Changing an antibody Fv against a Methylophaga STAS domain protein

The target is a putative NTP binding protein from Methylophaga, containing a STAS domain: MTVSLDDATQRLIVSDVLTFETVAQNLAQSEPLIAELTTINVDLENVEHSDSAGLALLIQWLRMAKQQDKAIYFSNLPTQMQAMAKASGLETLLPQESL

The starting antibody Fv, with VH and VL each numbered sequentially, is: VH: EVQLQQSGTVLARPGASVKMSCEASGYTSTLDGMHWVKQRPGQGLEWIGAIFPVVDKTSYIQKFKGKAKLTAVTSTTSVYMELSSLTNEDSAVYYCTLGIYLFLFAYWGQGTLVTVSA VL: EIVLTQSPVTLSVTPGDSVSLSCRASRDVGTELHWFQQTSHESPRLLIKYASVLQSGIPSRFSGSGSGTDFTLSINSVETEDFGMYFCQQGYLGQITFGGGTKLEIK

Here is the predicted structure of the unmutated complex.
């Protein structure tokens, strides 16, 4: 589906489309996966298209991680999401893994 | 059901400042963003900026940097906009609107009329 | 900056007519485009989200289409309560702008 856990790397793999039409499903699929992790690494390399609902989902994952006292990191943010986060003053909220 | 209640009409003189409020009830989880939009008589809608209270971030379009200041009270669902150095160009209706998924304006306040006259 | 150009500026129709309103973006905004109605001295009301999705509570006579730069709001069989202003809005790249509006008025 659009969100899965890569057992080898323990990364949440987000793929396909991250938009208004998919974010509710992505959130529902991610909840049990996040519950199993102590550090949440979200990999967006395979996201083909996104919109503002997609960015809102990333912020929601950040809030869930904070509520569960877990670290969260994002990698391979789509260029459009980076621009959207910057224009809204939210870019510093999305910590990225530099490894 | 989400409702946004704005403060009442303001009559002000040039050079003054005005502070208006927007209070959400029936709540939404987005916290998300409270946006402010200007509409001059007979004209369209102009986005001013947004405040994201849970993460304590604000954003403004360049035209309104230094003109508008957005604040929120963390213990309530109220946000405020202060307009400074008022001129006749600031006479308008100012709407607050709640940004679902950050930028989807599904809920609007009733508007606050600001009239600036000598 | 992303400019939204709406046409026509004014559209005069009789109740029962079907109409289409245009919004053109100065650059590709994907489907991050929304349509609002504003009747006399009221707040804007969201009609269509993400170019084509009908907002909850909005009559099915309203529909939206398009992507990229050219978008259309359609009203099938205009009713008397539909007269007023219509605005498009985009949020692509987090840059919020509105179109200048189309006035739908009774002929």
């Amino acid at each position: 589906m659009t969100v899965s856990l890569d057992d080898a790397t323990q990364r949440l793999i987000v793929s396909d489309v991250l938009t208004f039409e998919t974010v509710a499903q992505n959130l529902a699929q991610s909840e049990p996966l996040i519950a199993e992790l102590t550090t949440i690494n979200v990999d967006l390399e395979n996201v083909e298209h996104s919109d503002s609902a997609g960015l809102a989902l990333l912020i929601q994952w950040l809030r869930m991680a904070k509520q569960q006292d877990k670290a969260i990191y994002f990698s391979n943010l789509p260029t459009q999401m980076q621009a959207m986060a910057k224009a809204s003053g939210l870019e510093t909220l999305l910590p990225q893994e530099s490894l | 059901e989400v409702q946004l209640q704005q403060s009442g009409t303001v009559l002000a003189r040039p050079g003054a400042s005005v502070k208006m409020s927007c209070e959400a009830s029936g709540y939404t989880s987005t916290l998300d963003g409270m946006h402010w939009v200007k509409q001059r008589p007979g004209q369209g809608l102009e986005w001013i900026g947004a405040i994201f209270p849970v993460v304590d971030k604000t954003s403004y379009i360049q035209k309104f940097k230094g003109k508008a200041k957005l604040t929120a009270v963390t213990s309530t669902t109220s946000v405020y906009m202060e307009l400074s150095s008022l001129t006749n160009e600031d006479s308008a209706v100012y709407y607050c609107t709640l940004g679902i998924y950050l930028f989807l304006f599904a809920y609007w306040g009733q508007g606050t009329l600001v009239t600036v006259s000598a | 900056e992303i400019v939204l150009t709406q046409s026509p500026v004014t559209l005069s129709v009789t109740p029962g007519d079907s109409v289409s309103l245009s919004c053109r973006a100065s650059r590709d905004v994907g489907t991050e485009l929304h349509w609002f109605q504003q009747t006399s001295h009221e707040s804007p009301r969201l009609l269509i989200k993400y170019a084509s999705v009908l907002q909850s509570g909005i009559p099915s006579r309203f529909s939206g289409s398009g992507s990229g730069t050219d978008f259309t709001l359609s009203i099938n069989s205009v009713e008397t309560e539909d007269f007023g202003m219509y605005f498009c809005q985009q949020g692509y790249l987090g840059q919020i702008t509105f179109g200048g509006g189309t006035k739908l008025e009774i002929k």

Every structure and every shift in binding here is a computer prediction, not a laboratory measurement.

1. After VH Phe52 to Ser, VL Tyr50 to His and VL Leu93 to Ile, the binder shows a large predicted loss in affinity, so the starting design remains the incumbent. VH Ser52 gives up the phenylalanine's packing against target Ser88 and Leu90. VL His50 still meets target Phe20, but loses Asp51 and the hydrogen bond to target Ser52. Smaller side chains seem to loosen two patches at once.

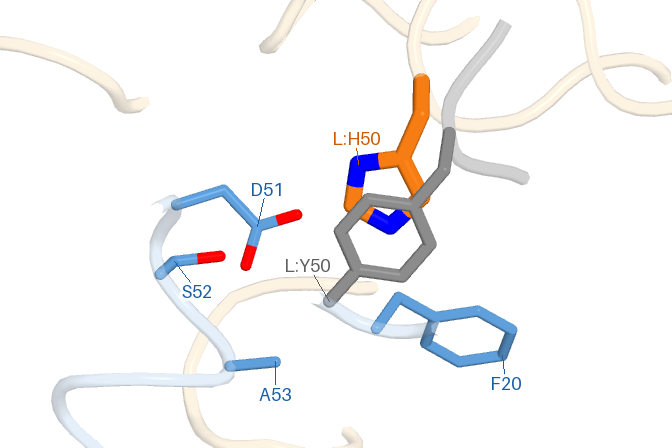
VL Tyr50 to His, with the old side chain gray, the new one orange, and target Phe20, Asp51, Ser52 and Ala53 blue. The close-ups each come from a single predicted structure, whose polar contacts are dashed; the text counts only contacts that most of the models share.

2. Four VL changes, Tyr50 to Leu, Gly91 to Lys, Tyr92 to Leu and Gly94 to Asp, weaken predicted binding. VL Lys91 gains a hydrogen bond to target Ser88, and VL Leu92 reaches target Met84. But VL Leu50, with no hydroxyl, cannot bond to target Ser52, and VH Ser59 loses its bond to the target Ala87 backbone. These losses may outweigh the gains.

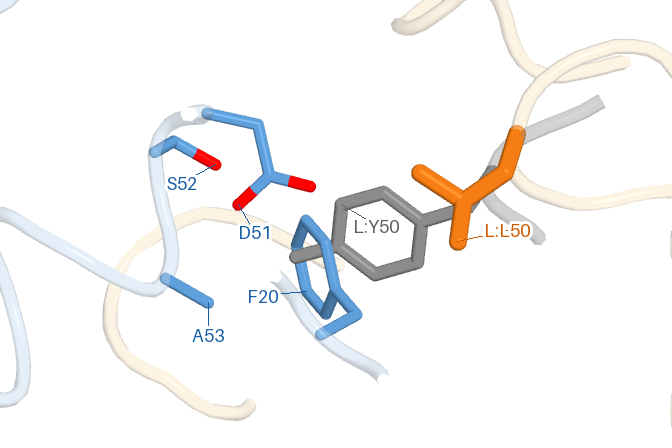
VL Tyr50 to Leu, beside target Phe20, Asp51 and Ser52.

3. Applied to the incumbent, VH Val55 to Ile, VH Phe103 to Asp and VL Leu93 to Ile are predicted to disfavor binding. VH Phe103 lies against target Ser52, Met84 and Ser88, whereas aspartate offers only a hydrogen bond to Ser52. Putting a charge where a ring was packed is probably costly. VH Ile55 simply keeps the contact with target Leu93.

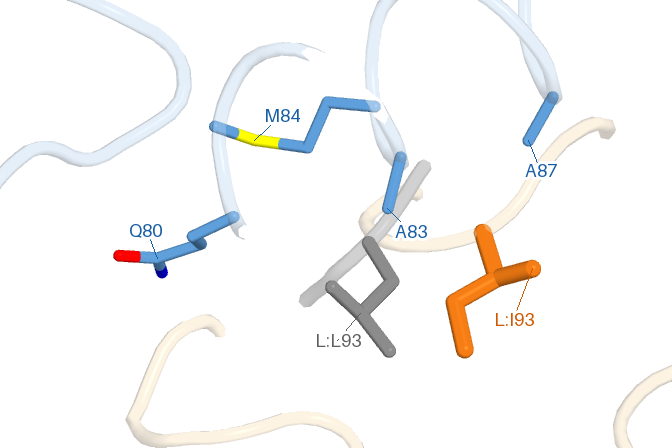
VL Leu93 to Ile, near target Gln80, Ala83 and Ala87.

4. After VH Phe52 to Tyr, VL Glu32 to Arg and VL Gly94 to Trp, computed affinity falls steeply. This candidate cannot be placed reliably on the target, so there are no new contacts to explain the result.

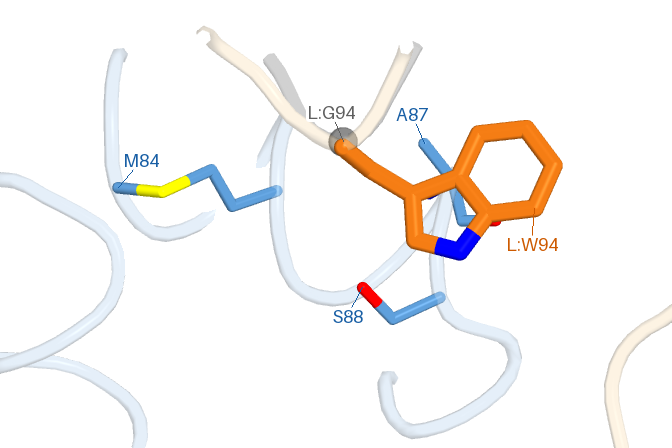
VL Gly94 to Trp, with target Met84, Ala87 and Ser88.

5. Three changes in the third VL loop, Gly91 to Ile, Leu93 to Asp and Gln95 to Tyr, strengthen predicted binding, and this candidate becomes the incumbent. VL Tyr95 rests on target Ala87, where glutamine made no lasting contact. VL Ile91 grazes target Ser52 and Met84, while VL Asp93 gives up the leucine's packing on target Gln80 and Ala83. The added ring may help, but its effect is not isolated.

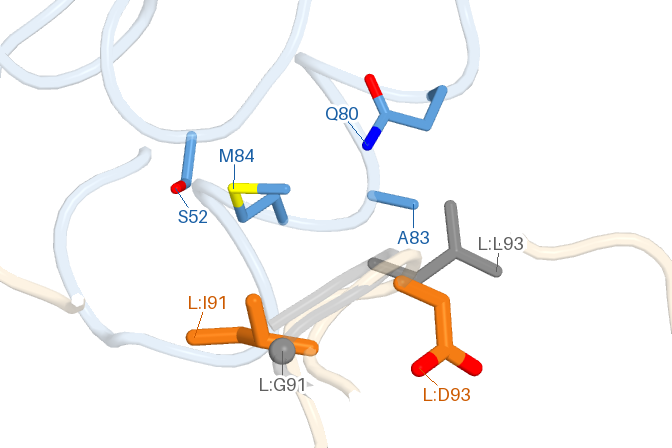
VL Leu93 to Asp and Gly91 to Ile, with target Ser52, Gln80, Ala83 and Met84.

6. Applied to the incumbent, VH Leu31 to Ala, VH Phe52 to Trp, VL Tyr50 to Leu and VL Val53 to Met disfavor modelled binding. VH Ala31 no longer reaches target Gln60, and VL Met53 leaves target Phe20. VH Trp52 adds contact with target Ser88, apparently too little to compensate.

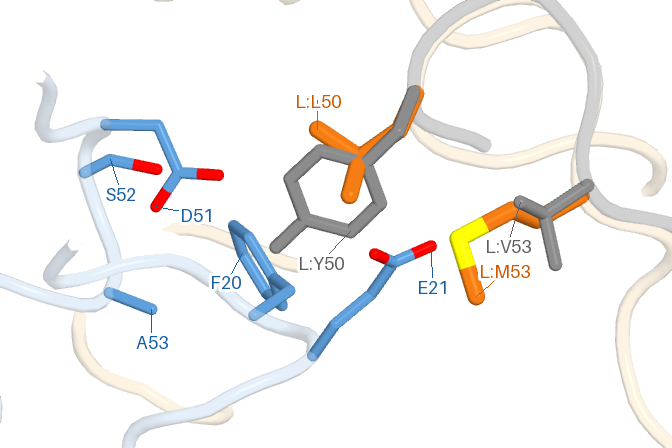
VL Tyr50 to Leu and Val53 to Met, near target Phe20, Glu21 and Asp51.

7. After VH Leu102 to Ile, VH Phe103 to Lys and VL Val53 to Asp, the binder is expected to lose much affinity. VH Lys103 hydrogen-bonds to target Ser88 but abandons the ring's contacts with target Ser52 and Leu55. VL Asp53 sets a charge against target Phe20. Both charges probably sit poorly on these largely nonpolar surfaces.

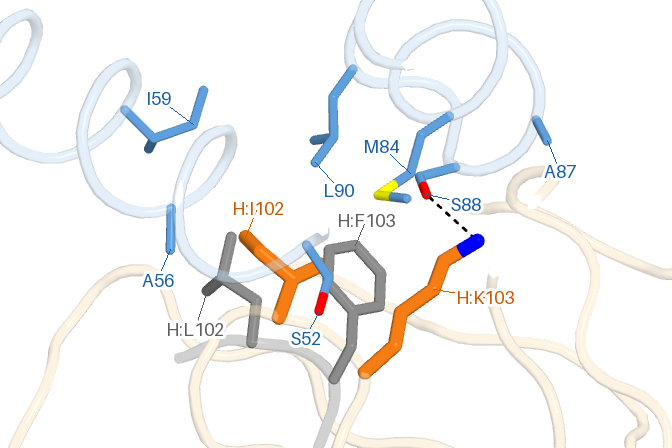
VH Phe103 to Lys and Leu102 to Ile, among target Ser52, Ala56, Ser88 and Leu90.

8. Changes across four loops, VH Leu31 to Val, VH Val54 to Trp, VH Phe103 to Glu and VL Val53 to Tyr, greatly weaken predicted binding. VH Trp54 spreads over target Ile59, Leu62 and Arg63, and VL Tyr53 hydrogen-bonds to target Glu21. Yet VH Glu103 holds no stable contact. Gains at the rim seem unable to pay for a loss at the center.

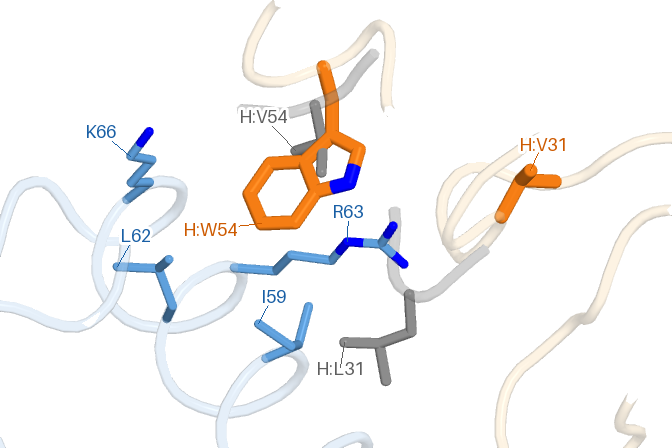
VH Val54 to Trp and Leu31 to Val near target Ile59, Leu62 and Arg63, with the old binder laid onto the new pose.

9. Applied to the incumbent, VL Tyr50 to Met, Tyr92 to Ser and Gly94 to Asn strongly disfavor computed binding. VL Met50 still covers target Phe20. The clearer loss is at target Gln80, which VL Tyr92 holds through packing and a backbone hydrogen bond. Serine keeps neither, suggesting that the ring helps position the loop.

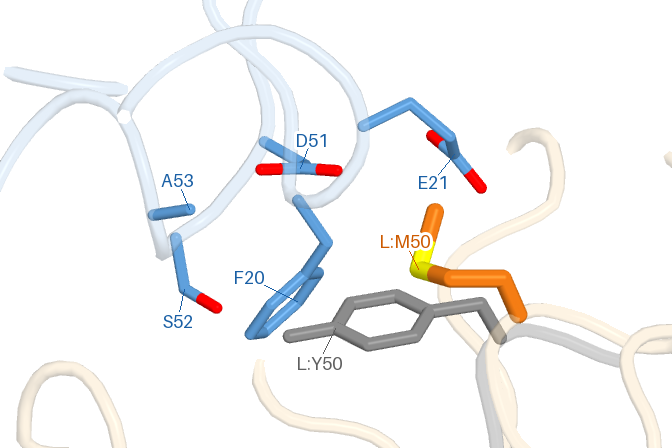
VL Tyr50 to Met, beside target Phe20 and Asp51.

10. After VH Thr30 to His, VH Ser59 to Leu and VL Tyr92 to Asn, predicted affinity drops sharply. Each change removes hydrogen bonding: VH Thr30 to target Gln60 and Arg63, VH Ser59 to the target Ala87 backbone, and the VL Tyr92 backbone to target Gln80. The two small hydroxyl side chains may fit where bulkier ones cannot, though we cannot apportion the loss.

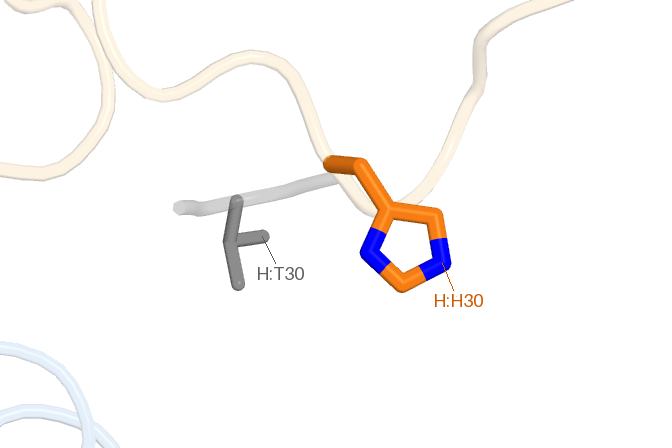
VH Thr30 to His, with the old binder laid onto the new pose and no target residue near enough to draw.

11. A reshuffling of aromatic residues, VH Phe52 to Ile, VH Lys57 to Tyr, VH Phe103 to Tyr and VL Tyr50 to Leu, weakens modelled binding. VH Ile52 loses target Leu90. VH Tyr57 preserves the lysine's packing but trades a hydrogen bond to target Thr92 for one to the Ser88 backbone. VH Tyr103 loses target Leu55 and Ser88, so even an added hydroxyl may be unwelcome there.

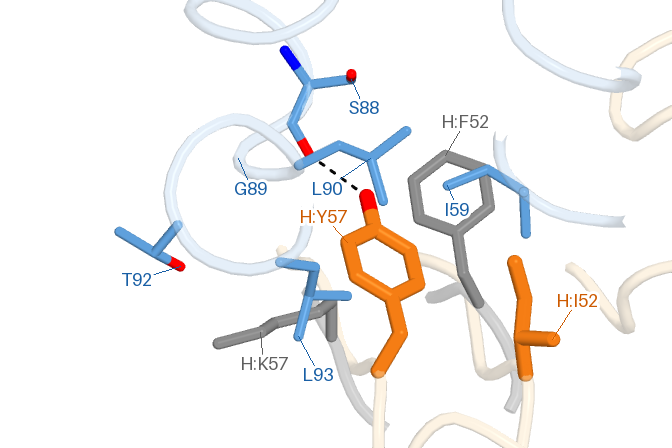
VH Lys57 to Tyr and Phe52 to Ile, with target Ser88, Leu90, Thr92 and Leu93.

12. Applied to the incumbent, VL Tyr50 to Leu, Tyr92 to Arg and Tyr95 to Phe are expected to disfavor binding. VL Arg92 stays against target Gln80 without the backbone hydrogen bond, and VL Phe95 only brushes target Ala87. VL Leu50 keeps target Phe20, but VL Val53 slips off it. Several small losses plausibly add up.

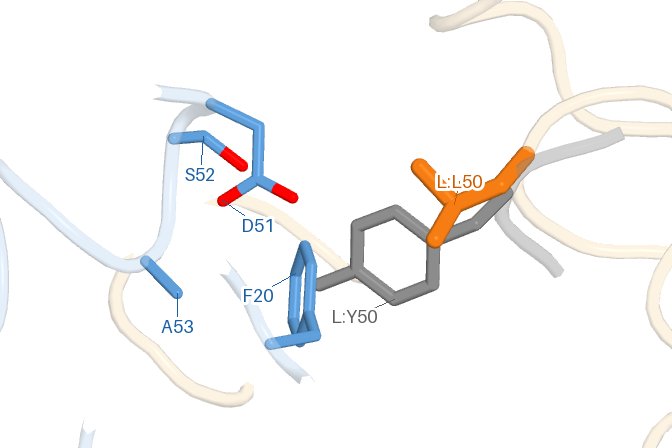
VL Tyr50 to Leu, near target Phe20, Asp51 and Ala53.

13. After VH Met34 to Ile, VH Tyr101 to Leu, VH Phe105 to Leu and VL Val53 to Ser, the binder shows a predicted gain in affinity, and all four changes carry forward. The contacts do not explain it. VH Leu101 keeps target Ala56 but loses Val23 and Ala53, and VL Ser53 still meets target Phe20. VH positions 34 and 105 make no persistent target contact before or after, so any effect of theirs is presumably indirect.

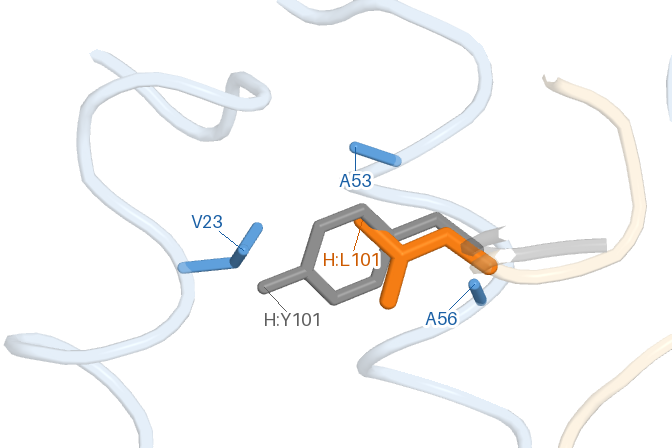
VH Tyr101 to Leu, with target Val23, Ala53 and Ala56.

14. Changes in the third loop of each chain, VH Phe103 to Asn, VL Ile91 to Leu and VL Tyr95 to Ile, severely weaken predicted binding. VL Leu91 rests on target Ser52 and VL Ile95 on target Ala87, but VH Asn103 loses target Ser52, Leu55 and Ser88. Asparagine is neutral, so the recurring trouble here probably involves lost packing as well as charge.

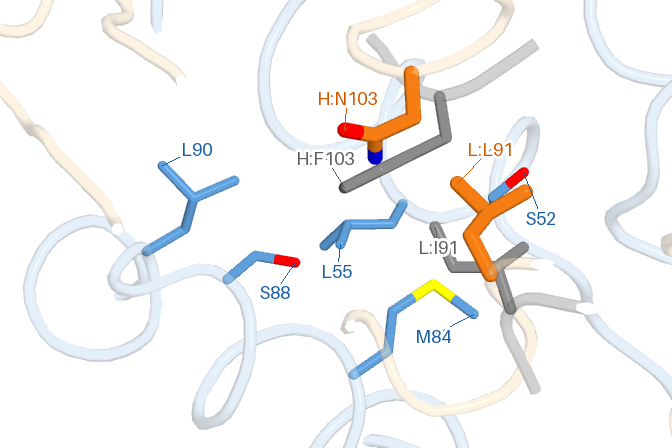
VH Phe103 to Asn and VL Ile91 to Leu, among target Ser52, Leu55, Met84 and Ser88.

15. Applied to the incumbent, VH Leu31 to Pro, VL Glu32 to Asp and VL Gly94 to Asp favor predicted binding, giving a new incumbent. VH Pro31 keeps target Gln60 and adds Ala56. The shorter VL Asp32 preserves the hydrogen bonds to target Ser52, though it remains near the like charge of target Asp51. VL Ile91 now settles onto target Ser52 and Met84, and VH Leu101 onto target Phe20, suggesting a closer overall fit.

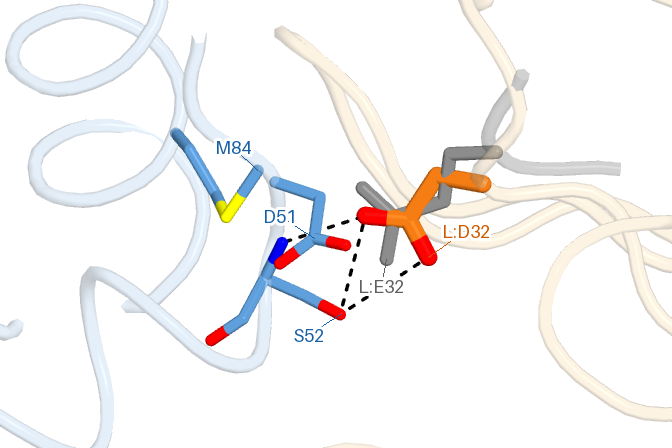
VL Glu32 to Asp, beside target Asp51, Ser52 and Met84.

16. After VH Pro31 to Ile, VL Asp32 to Glu and VL Tyr95 to Pro, the binder shows a large loss in computed affinity. VL Glu32 makes the same contacts as aspartate, so the cause more likely lies elsewhere. VH Ile31 leaves target Ala56 and Gln60, VL Pro95 leaves target Ala87, and VH Ser59 lets go of target Ala87 and Ser88.

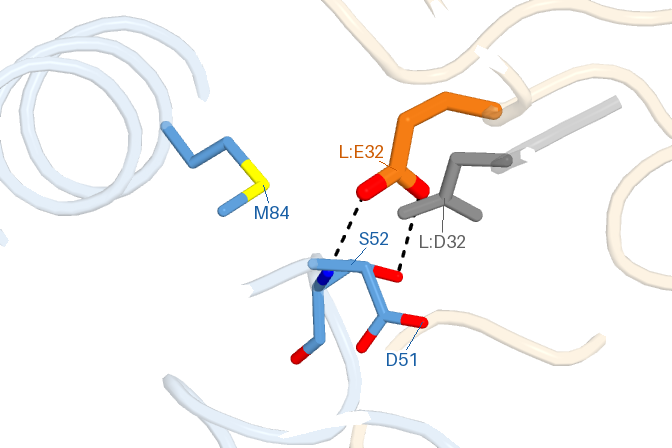
VL Asp32 to Glu, beside target Asp51, Ser52 and Met84.

17. Three uncharged replacements, VH Thr30 to Ile, VL Tyr50 to Leu and VL Ser53 to Thr, greatly weaken expected binding. VL Tyr50 spans target Phe20, Asp51 and Ala53, while leucine reaches only Phe20. VH Ile30 finds target Leu27, but neighboring VH Pro31 loses target Ala56. The flat tyrosine ring seems hard to replace with a branched chain.

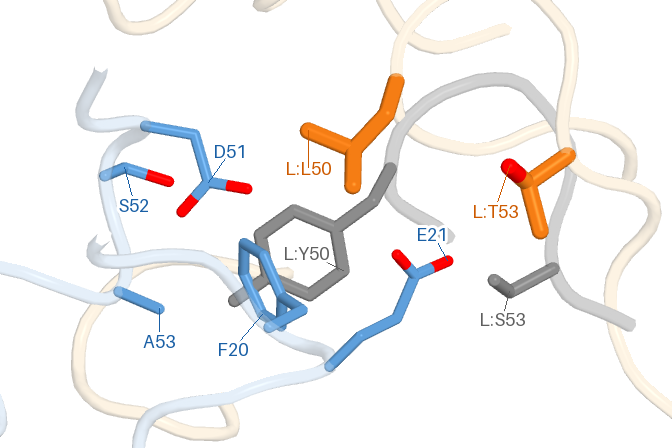
VL Tyr50 to Leu and Ser53 to Thr, near target Phe20, Glu21, Asp51 and Ala53.

18. Applied to the incumbent, VH Val54 to Leu, VL Tyr50 to Arg and VL Asp93 to Ile disfavor predicted binding. VH Leu54 keeps target Arg63, and VL Ile93 meets target Ala83. VL Arg50 forms salt bridges with target Glu21 and Asp51 but loses Ala53. The contacts alone do not explain the decline, though salt bridges can fail to repay the cost of stripping water from their charges.

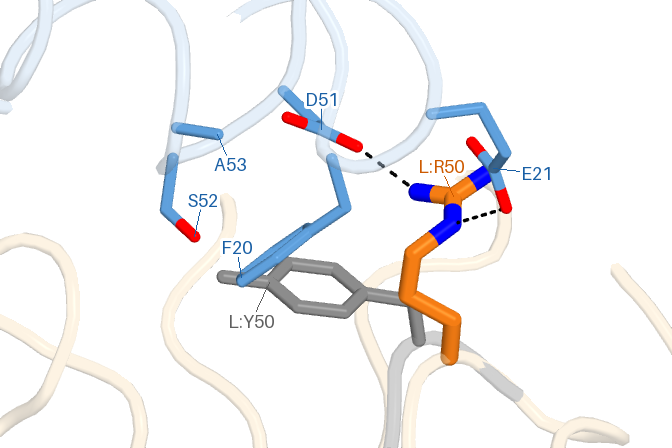
VL Tyr50 to Arg, with target Phe20, Glu21 and Asp51.

The best design is candidate 15, predicted to bind far better than the start: VH: EVQLQQSGTVLARPGASVKMSCEASGYTSTPDGIHWVKQRPGQGLEWIGAIFPVVDKTSYIQKFKGKAKLTAVTSTTSVYMELSSLTNEDSAVYYCTLGILLFLLAYWGQGTLVTVSA VL: EIVLTQSPVTLSVTPGDSVSLSCRASRDVGTDLHWFQQTSHESPRLLIKYASSLQSGIPSRFSGSGSGTDFTLSINSVETEDFGMYFCQQIYDDYITFGGGTKLEIK

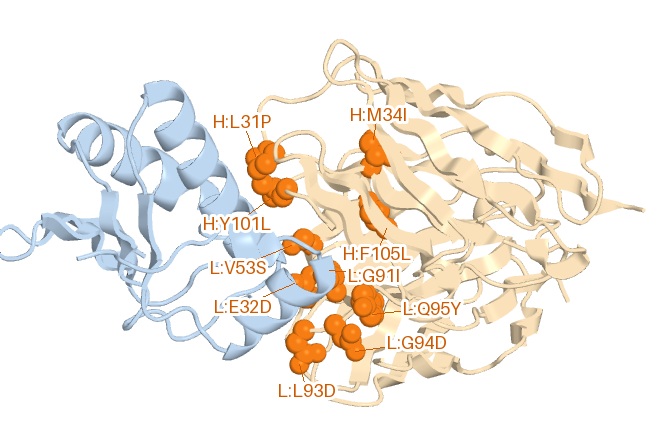
The whole final complex, with the target pale blue, the binder pale orange and the side chains that differ from the start as orange spheres.

This design accumulates the changes of candidates 5, 13 and 15. It carries Pro31, Ile34, Leu101 and Leu105 in VH, and Asp32, Ser53, Ile91, Asp93, Asp94 and Tyr95 in VL. Because every change comes in a group, the preferences at single positions are inferences.

The predictions favor aromatic rings at the heart of the interface: VH Phe103 on target Ser52, Leu55 and Ser88, VH Phe52 on target Ser88 and Leu90, and VL Tyr50, Tyr92 and Tyr95 on target Phe20, Gln80 and Ala87 respectively. Around these they favor compact nonpolar side chains, with VH Pro31, Leu101 and Leu102 surrounding target Ala56, and VL Ile91 against target Met84. The polar anchors they favor are an acid at VL position 32 for target Ser52, VH Ser59 for the target Ala87 backbone, and VH Lys57 for target Thr92.

They disfavor polar or charged replacements for VH Phe103, and every candidate that replaces one of the five rings has lower predicted affinity. On this target, the predictions favor keeping that central packing over trading it for extra rim contacts or salt bridges.